# Substitutions in a minibinder against ferredoxin

The target is a ferredoxin, a small iron-sulfur protein that carries electrons.

Target sequence: MSWINVAPYADIEGEETLPIEVDGQKICLYNLDGKVFATDNQCTHGDAALSDGLIQEGGLIECPLHEGTFDIRTGEAKGAPCTQDLRCHEIKVEGGVIYLRPAAR

The site includes an acidic stretch from A10 to T17, the neighbouring L18 and P19, and a surface where D52, E57, E62 and E67 lie among the nonpolar L54, P64 and L65.

Starting binder: GLVQRRERKTLRLLALFDDDLAAIKDGRAREMVHKHVKKILKAAIRGNMEAVNHYLARLKKLGYSDIAEKAERTIERYIQ

Structure prediction before any mutation:
């Protein structure tokens, strides 16, 4: 068993980000034009929740403290001062439900 | 639950900015300001005042100080 029901799609419909918690892990869900992605919610540069940031052009999530950015699809740190990538989690949406498969620790 | 309650509160407070947003004639600018105000209110409801202050400063830098100040007053009156 690897897929966890984490939220109805309706919770992120019309939103850019949604913070969730799965087995004690703080995760950020993203809505990029109706498609759902997931990363750890903790910015790797500082003590900030990415769910409080803005999605920028090109599918980048901005850290709300220092304007560093990450590629939402891959977790890659794209803008200074962020240099450490985010951990991404697998997502599928079926029957109006968001399922998450957590990345290995 | 808490997520829906916070979303509903955000939308209620965001509605206070309908006239301010409608006054912005450029659609790209209006959408940009709308996103910033919404994020500011969401961050304030979650108690993340560092993010609030960051995006308030950005609105001021972008020339929307009146809207940023209204967001500050809104937070003081309805959230804090």
């Amino acid at each position: 068993m690897s897929w966890i029901n984490v939220a109805p799609y309706a919770d992120i419909e019309g939103e850019e980000t949604l913070p969730i918690e799965v087995d004690g892990q703080k995760i950020c869900l993203y809505n990029l034009d109706g498609k759902v992605f997931a990363t750890d919610n903790q910015c790797t540069h500082g003590d900030a929740a990415l769910s409080d940031g803005l999605i920028q052009e090109g599918g980048l999530i901005e850290c709300p403290l220092h304007e560093g950015t990450f590629d939402i699809r891959t977790g890659e740190a794209k803008g200074a001062p962020c240099t450490q990538d985010l951990r991404c989690h697998e997502i599928k949406v079926e029957g109006g439900v968001i399922y998450l498969r957590p990345a290995a620790r | 639950g808490l997520v829906q309650r916070r979303e509903r509160k955000t939308l209620r407070l965001l509605a206070l900015f309908d006239d301010d947003l409608a006054a912005i004639k450029d659609g790209r600018a209006r959408e940009m300001v709308h996103k910033h105000v919404k994020k500011i209110l969401k961050a304030a409801i979650r108690g993340n005042m560092e993010a609030v202050n960051h995006y308030l400063a950005r609105l001021k830098k972008l020339g929307y100080s009146d809207i940023a100040e209204k967001a500050e007053r809104t937070i003081e009156r309805y959230i804090q």

This 80-residue minibinder meets the site with three helices. Each mutant is compared with the template, the best design up to that point. All structures and outcomes here are computed, so experiments might tell a different story.

1. K to N at position 39 ranks higher and becomes the template. In helix 2, the lysine hydrogen bonds to target T17 and the backbone of S51 and G53. Asparagine bonds to the backbone of target D52 instead and still rests against L54, so a short polar side chain may fit better here. Binder R28 also gains a salt bridge to target E57.

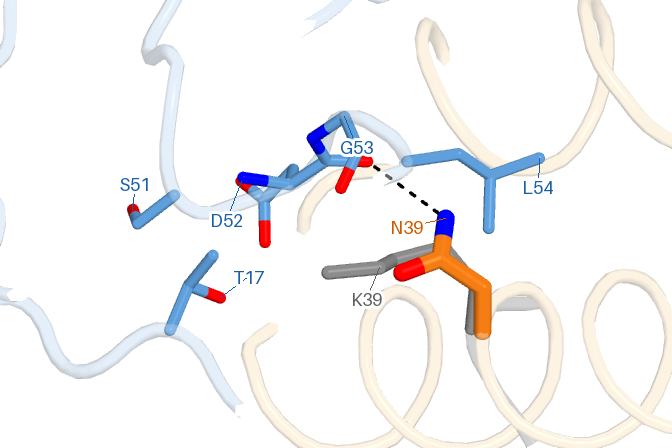
K to N at position 39, with the old side chain in gray, the new one in orange, and target residues including T17, D52 and L54 in blue. These views use one predicted model apiece and draw its polar contacts as dashes; only those that persist from model to model count as bonds in the text.

2. R to I at position 46 ranks far lower, and the template stays. This helix 2 arginine pairs with target D52, lies against P19 and hydrogen bonds to the backbone of T17 and S51. Isoleucine cannot make those polar contacts, which may explain the drop, though the mutant has no reliable modelled placement to inspect.

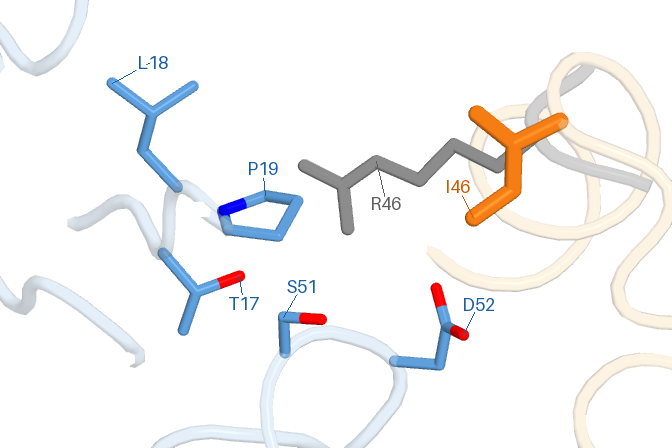
R to I at position 46, overlaid on the template's pose near target T17, P19, S51 and D52.

3. With E to K at position 7, the mutant ranks far higher and is carried forward. The helix 1 glutamate sits near the like charge of target E16. Lysine lies along target E15 and hydrogen bonds to the backbone of A10 and E13, probably turning repulsion into attraction. Binder K35 and K38 also gain salt bridges to target E16 and E15, while binder R28 loses its own.

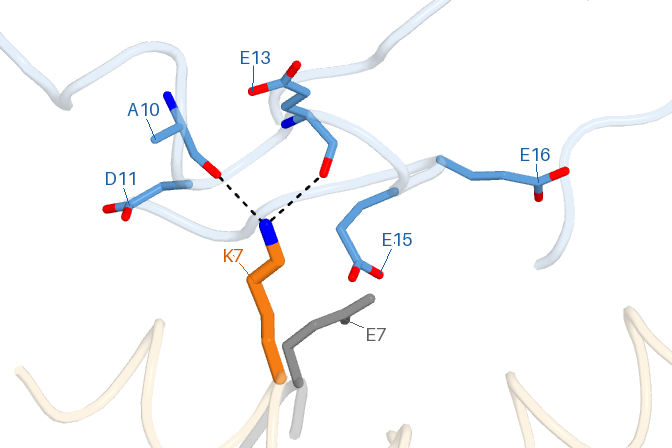
E to K at position 7, with target A10, E13, E15 and E16.

4. Y to F at position 55 ranks far lower and is dropped. Either ring on helix 3 sits against target G53, L54 and P64, but only tyrosine hydrogen bonds to E62. The missing hydroxyl is the sole chemical difference, which suggests that a polar tip suits this partly acidic surface.

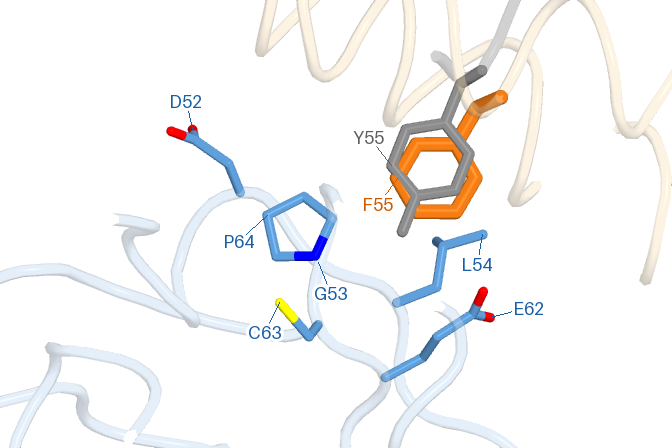
Y to F at position 55, with target G53, L54, E62 and P64.

5. Together, K to V at position 35 and N to Y at position 39 rank far lower, so neither is kept. On helix 2, valine only grazes target L54, giving up the lysine's salt bridge to E16 and hydrogen bond to the I55 backbone. Tyrosine leans on target G53 and L54 but loses the bond to the D52 backbone. Either substitution could be responsible.

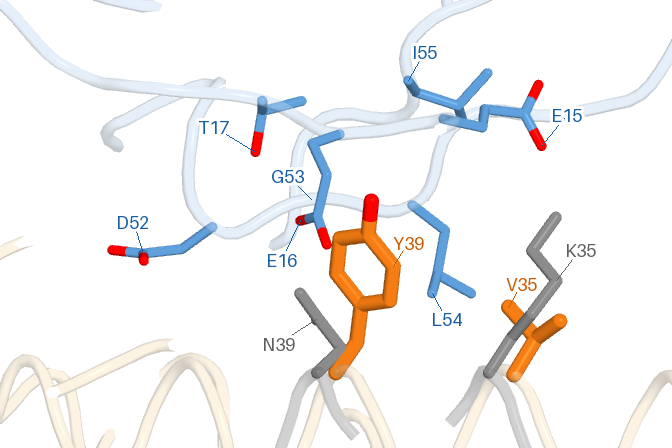
K to V at position 35 and N to Y at position 39, with target E16, D52, L54 and I55.

6. R to F at position 46 ranks lower, leaving the template unchanged. The ring preserves contact with target P19 but loses the salt bridge to D52 and the hydrogen bond to the S51 backbone. Nonpolar contact seems to replace only part of what arginine supplies.

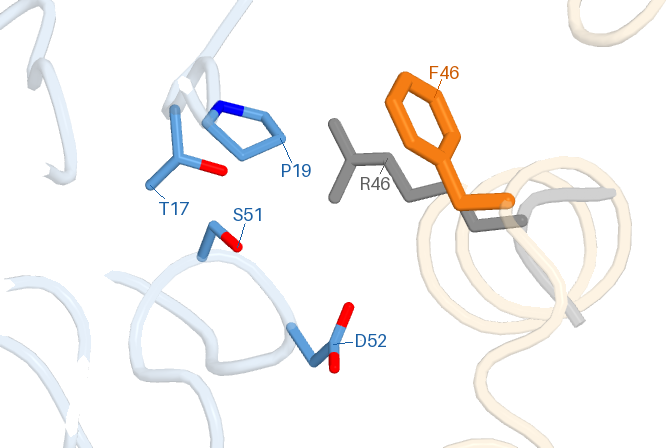
R to F at position 46, with target P19, S51 and D52.

7. A mutant combining A to L at position 43 and A to V at position 51 ranks higher and takes over as template. Both alanines scarcely reach the target. Leucine on helix 2 now presses against target D52, and valine on helix 3 against D52, P64 and L65. The fuller packing of the pair may outweigh the salt bridges lost by binder K42 and R46.

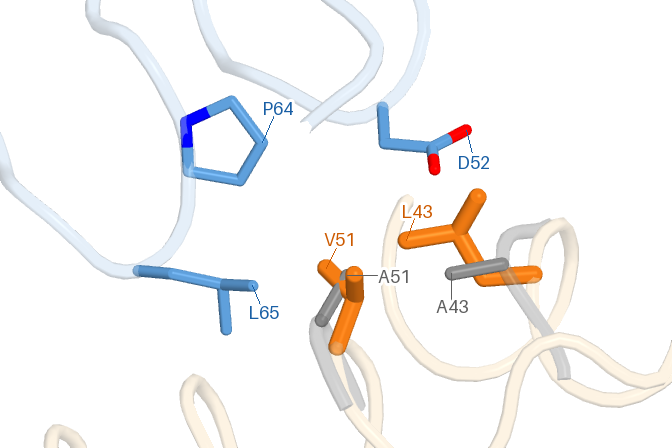
A to L at position 43 and A to V at position 51, with target D52, P64 and L65.

8. G to S at position 1 with N to I at position 48 ranks higher, and both are kept. The binder's first residue, previously without a stable contact, now brushes target D11. In the loop after helix 2, isoleucine exchanges a hydrogen bond to target D52 for packing against it. Binder K42 and R46 regain salt bridges to target E15 and D52. Neither substitution can be credited alone.

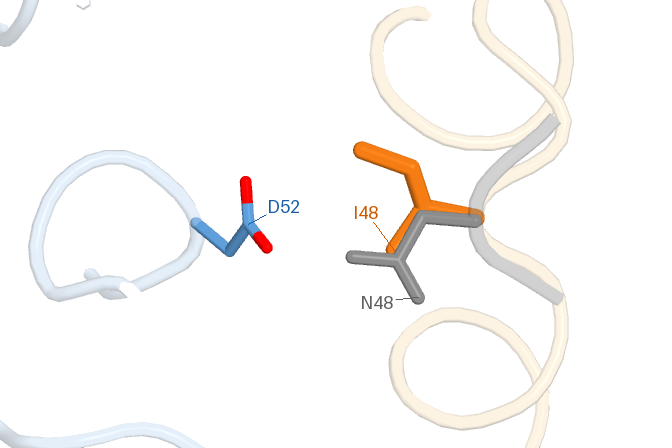
N to I at position 48, with target D52.

9. K to Y at position 35 ranks far lower and is set aside. Lysine forms a salt bridge with target E16 and a hydrogen bond to the I55 backbone. Losing its charge is a plausible cause, but the mutant's position on the target is too uncertain to describe new contacts.

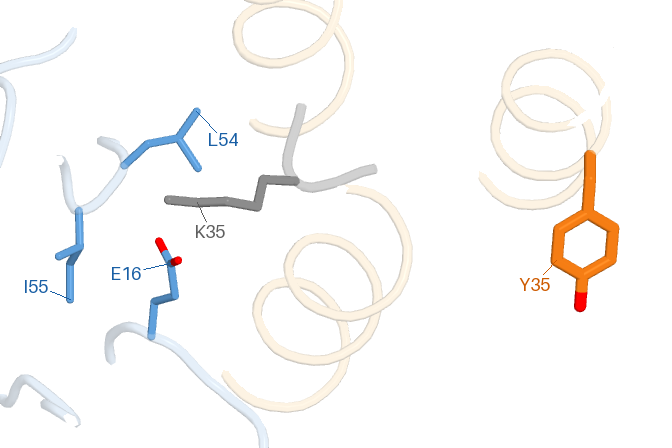
K to Y at position 35, overlaid on the template's pose near target E16, L54 and I55.

10. Pairing K to M at position 7 with R to K at position 28 gives a mutant that ranks far lower, so the template holds. Methionine still lies against target E15 but cannot bond to the backbone of A10 and E13, and binder Q4 loses its hydrogen bonds to target A10 and D11. On helix 2, the salt bridge from position 28 to target E57 fades to a glancing contact. This mutant does not separate the two effects.

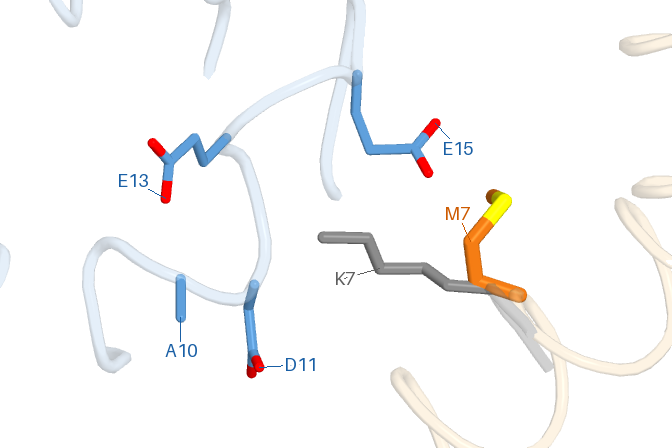
K to M at position 7, with target A10, D11, E13 and E15.

11. E to K at position 50 ranks about level and is not adopted. Both side chains rest on target L65 from helix 3, a contact that probably depends little on charge. Binder K42 loses its salt bridge to target E15 without an evident net cost.

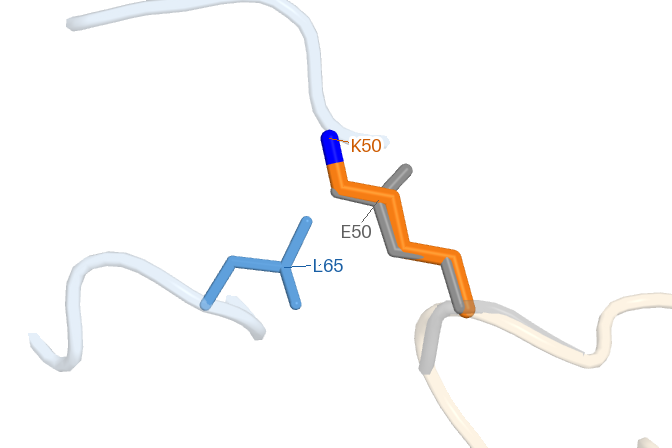
E to K at position 50, with target L65.

12. With N to L at position 39 and L to H at position 43, the mutant ranks far lower and is discarded. Leucine keeps contact with target L54 but lacks asparagine's bond to the D52 backbone. Histidine adds a hydrogen bond to target D52, yet binder R46 loses its salt bridge there and binder I48 its packing. The pair may disturb the fit around this aspartate.

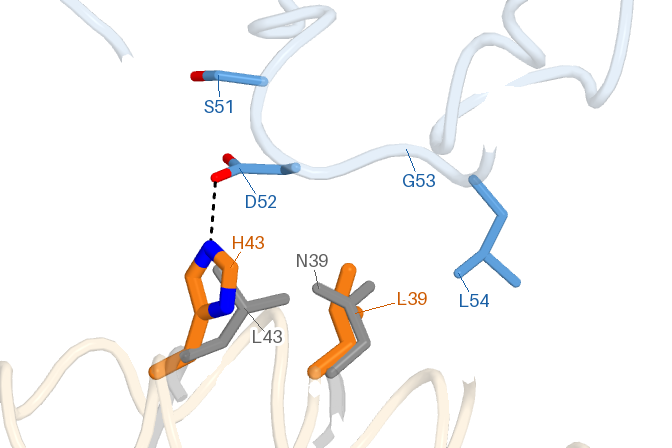
N to L at position 39 and L to H at position 43, with target D52, G53 and L54.

13. K to H at position 38 leaves the rank about the same, and the template keeps lysine. This helix 2 lysine pairs with target E15 and bonds to the G14 backbone. Histidine makes a hydrogen bond to target E15, which appears to be an adequate replacement.

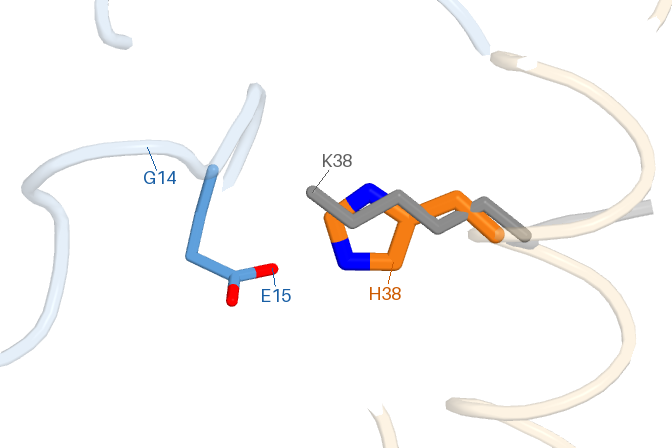
K to H at position 38, with target G14 and E15.

14. R to G at position 28 ranks roughly even with the template, which is retained. Glycine gives up the salt bridge to target E57 and makes no lasting contact, so that bridge seems dispensable. By inference, position 7 is the likelier source of the drop in mutant 10.

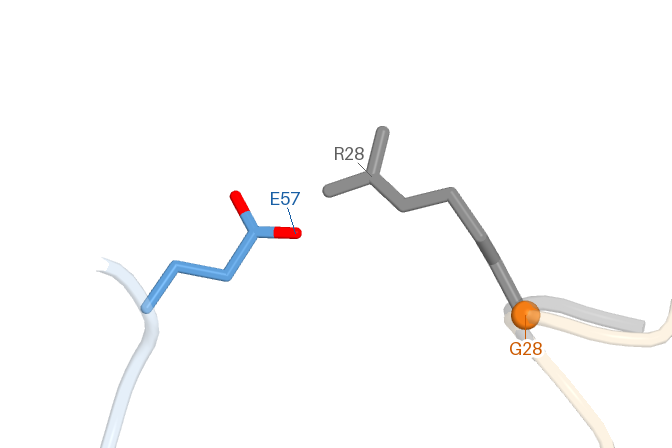
R to G at position 28, with target E57.

15. K to D at position 7 ranks far lower and is not kept. Aspartate loses the lysine's contacts with target A10, E13 and E15, and the hydrogen bonds of binder Q4 and the salt bridge of binder R46 go too. The acidic stretch probably repels it, as it would the starting glutamate.

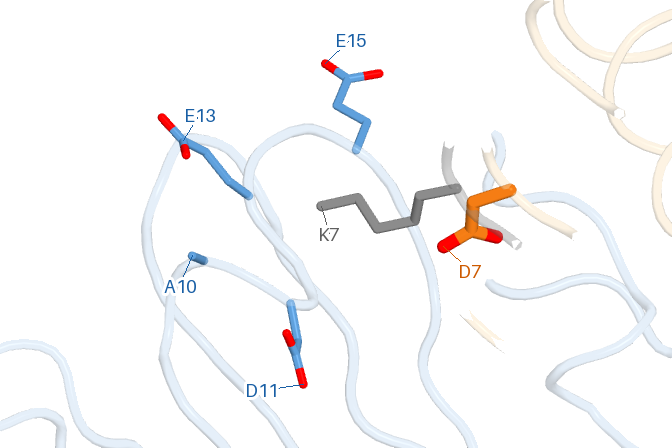
K to D at position 7, with target A10, D11, E13 and E15.

16. K to Y at position 35 plus R to K at position 46 ranks far lower, and the template stands. Tyrosine lies against target L54 and I55 and keeps the I55 backbone bond, but has no salt bridge to E16. Lysine at 46 only skims target P19 and D52, without the arginine's salt bridge. Since the tyrosine alone ranks far lower in mutant 9, the cost of this lysine is unclear.

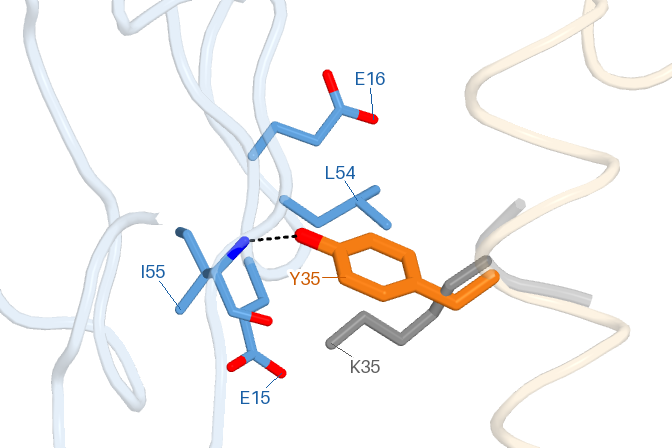
K to Y at position 35, with target E15, E16, L54 and I55.

The best design overall is mutant 8, which ranks far higher than the start and has a confidently predicted interface. It differs from the start in carrying S1, K7, N39, L43, I48 and V51.

Final binder: SLVQRRKRKTLRLLALFDDDLAAIKDGRAREMVHKHVKNILKLAIRGIMEVVNHYLARLKKLGYSDIAEKAERTIERYIQ

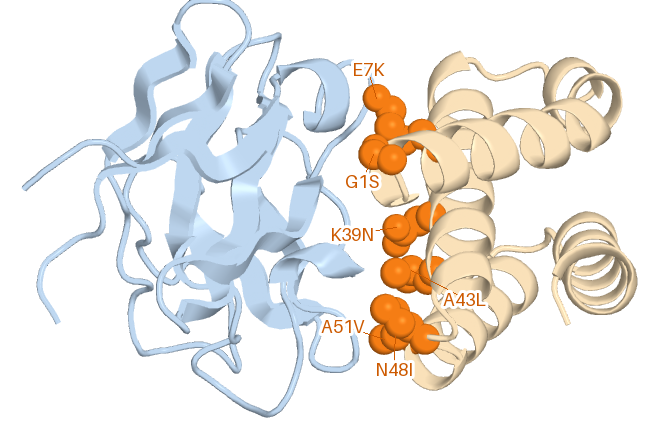
The final complex, with the target in pale blue, the binder in pale orange and side chains that differ from the start as orange spheres.

Against this ferredoxin, the predictions favor positive side chains at particular binder positions: lysine at 7 beside target A10 to E15, lysine at 35 facing target E16, and arginine at 46 near target D52. They also favor a short polar asparagine at 39, and tyrosine over phenylalanine at 55, although its hydrogen bond to target E62 is absent from the final model. Around target D52, P64 and L65, they prefer aliphatic side chains at binder positions 43, 48 and 51, each introduced only as part of a pair.

Binder positions 28, 38 and 50 tolerate the substitutions tried. For predicted binding, the things to avoid are an acidic residue at 7, an uncharged one at 35 and probably at 7, a nonpolar one at 46, and loss of the hydroxyl at 55. Bulky hydrophobic residues at 39 also look unfavorable, though that evidence comes only from double mutants.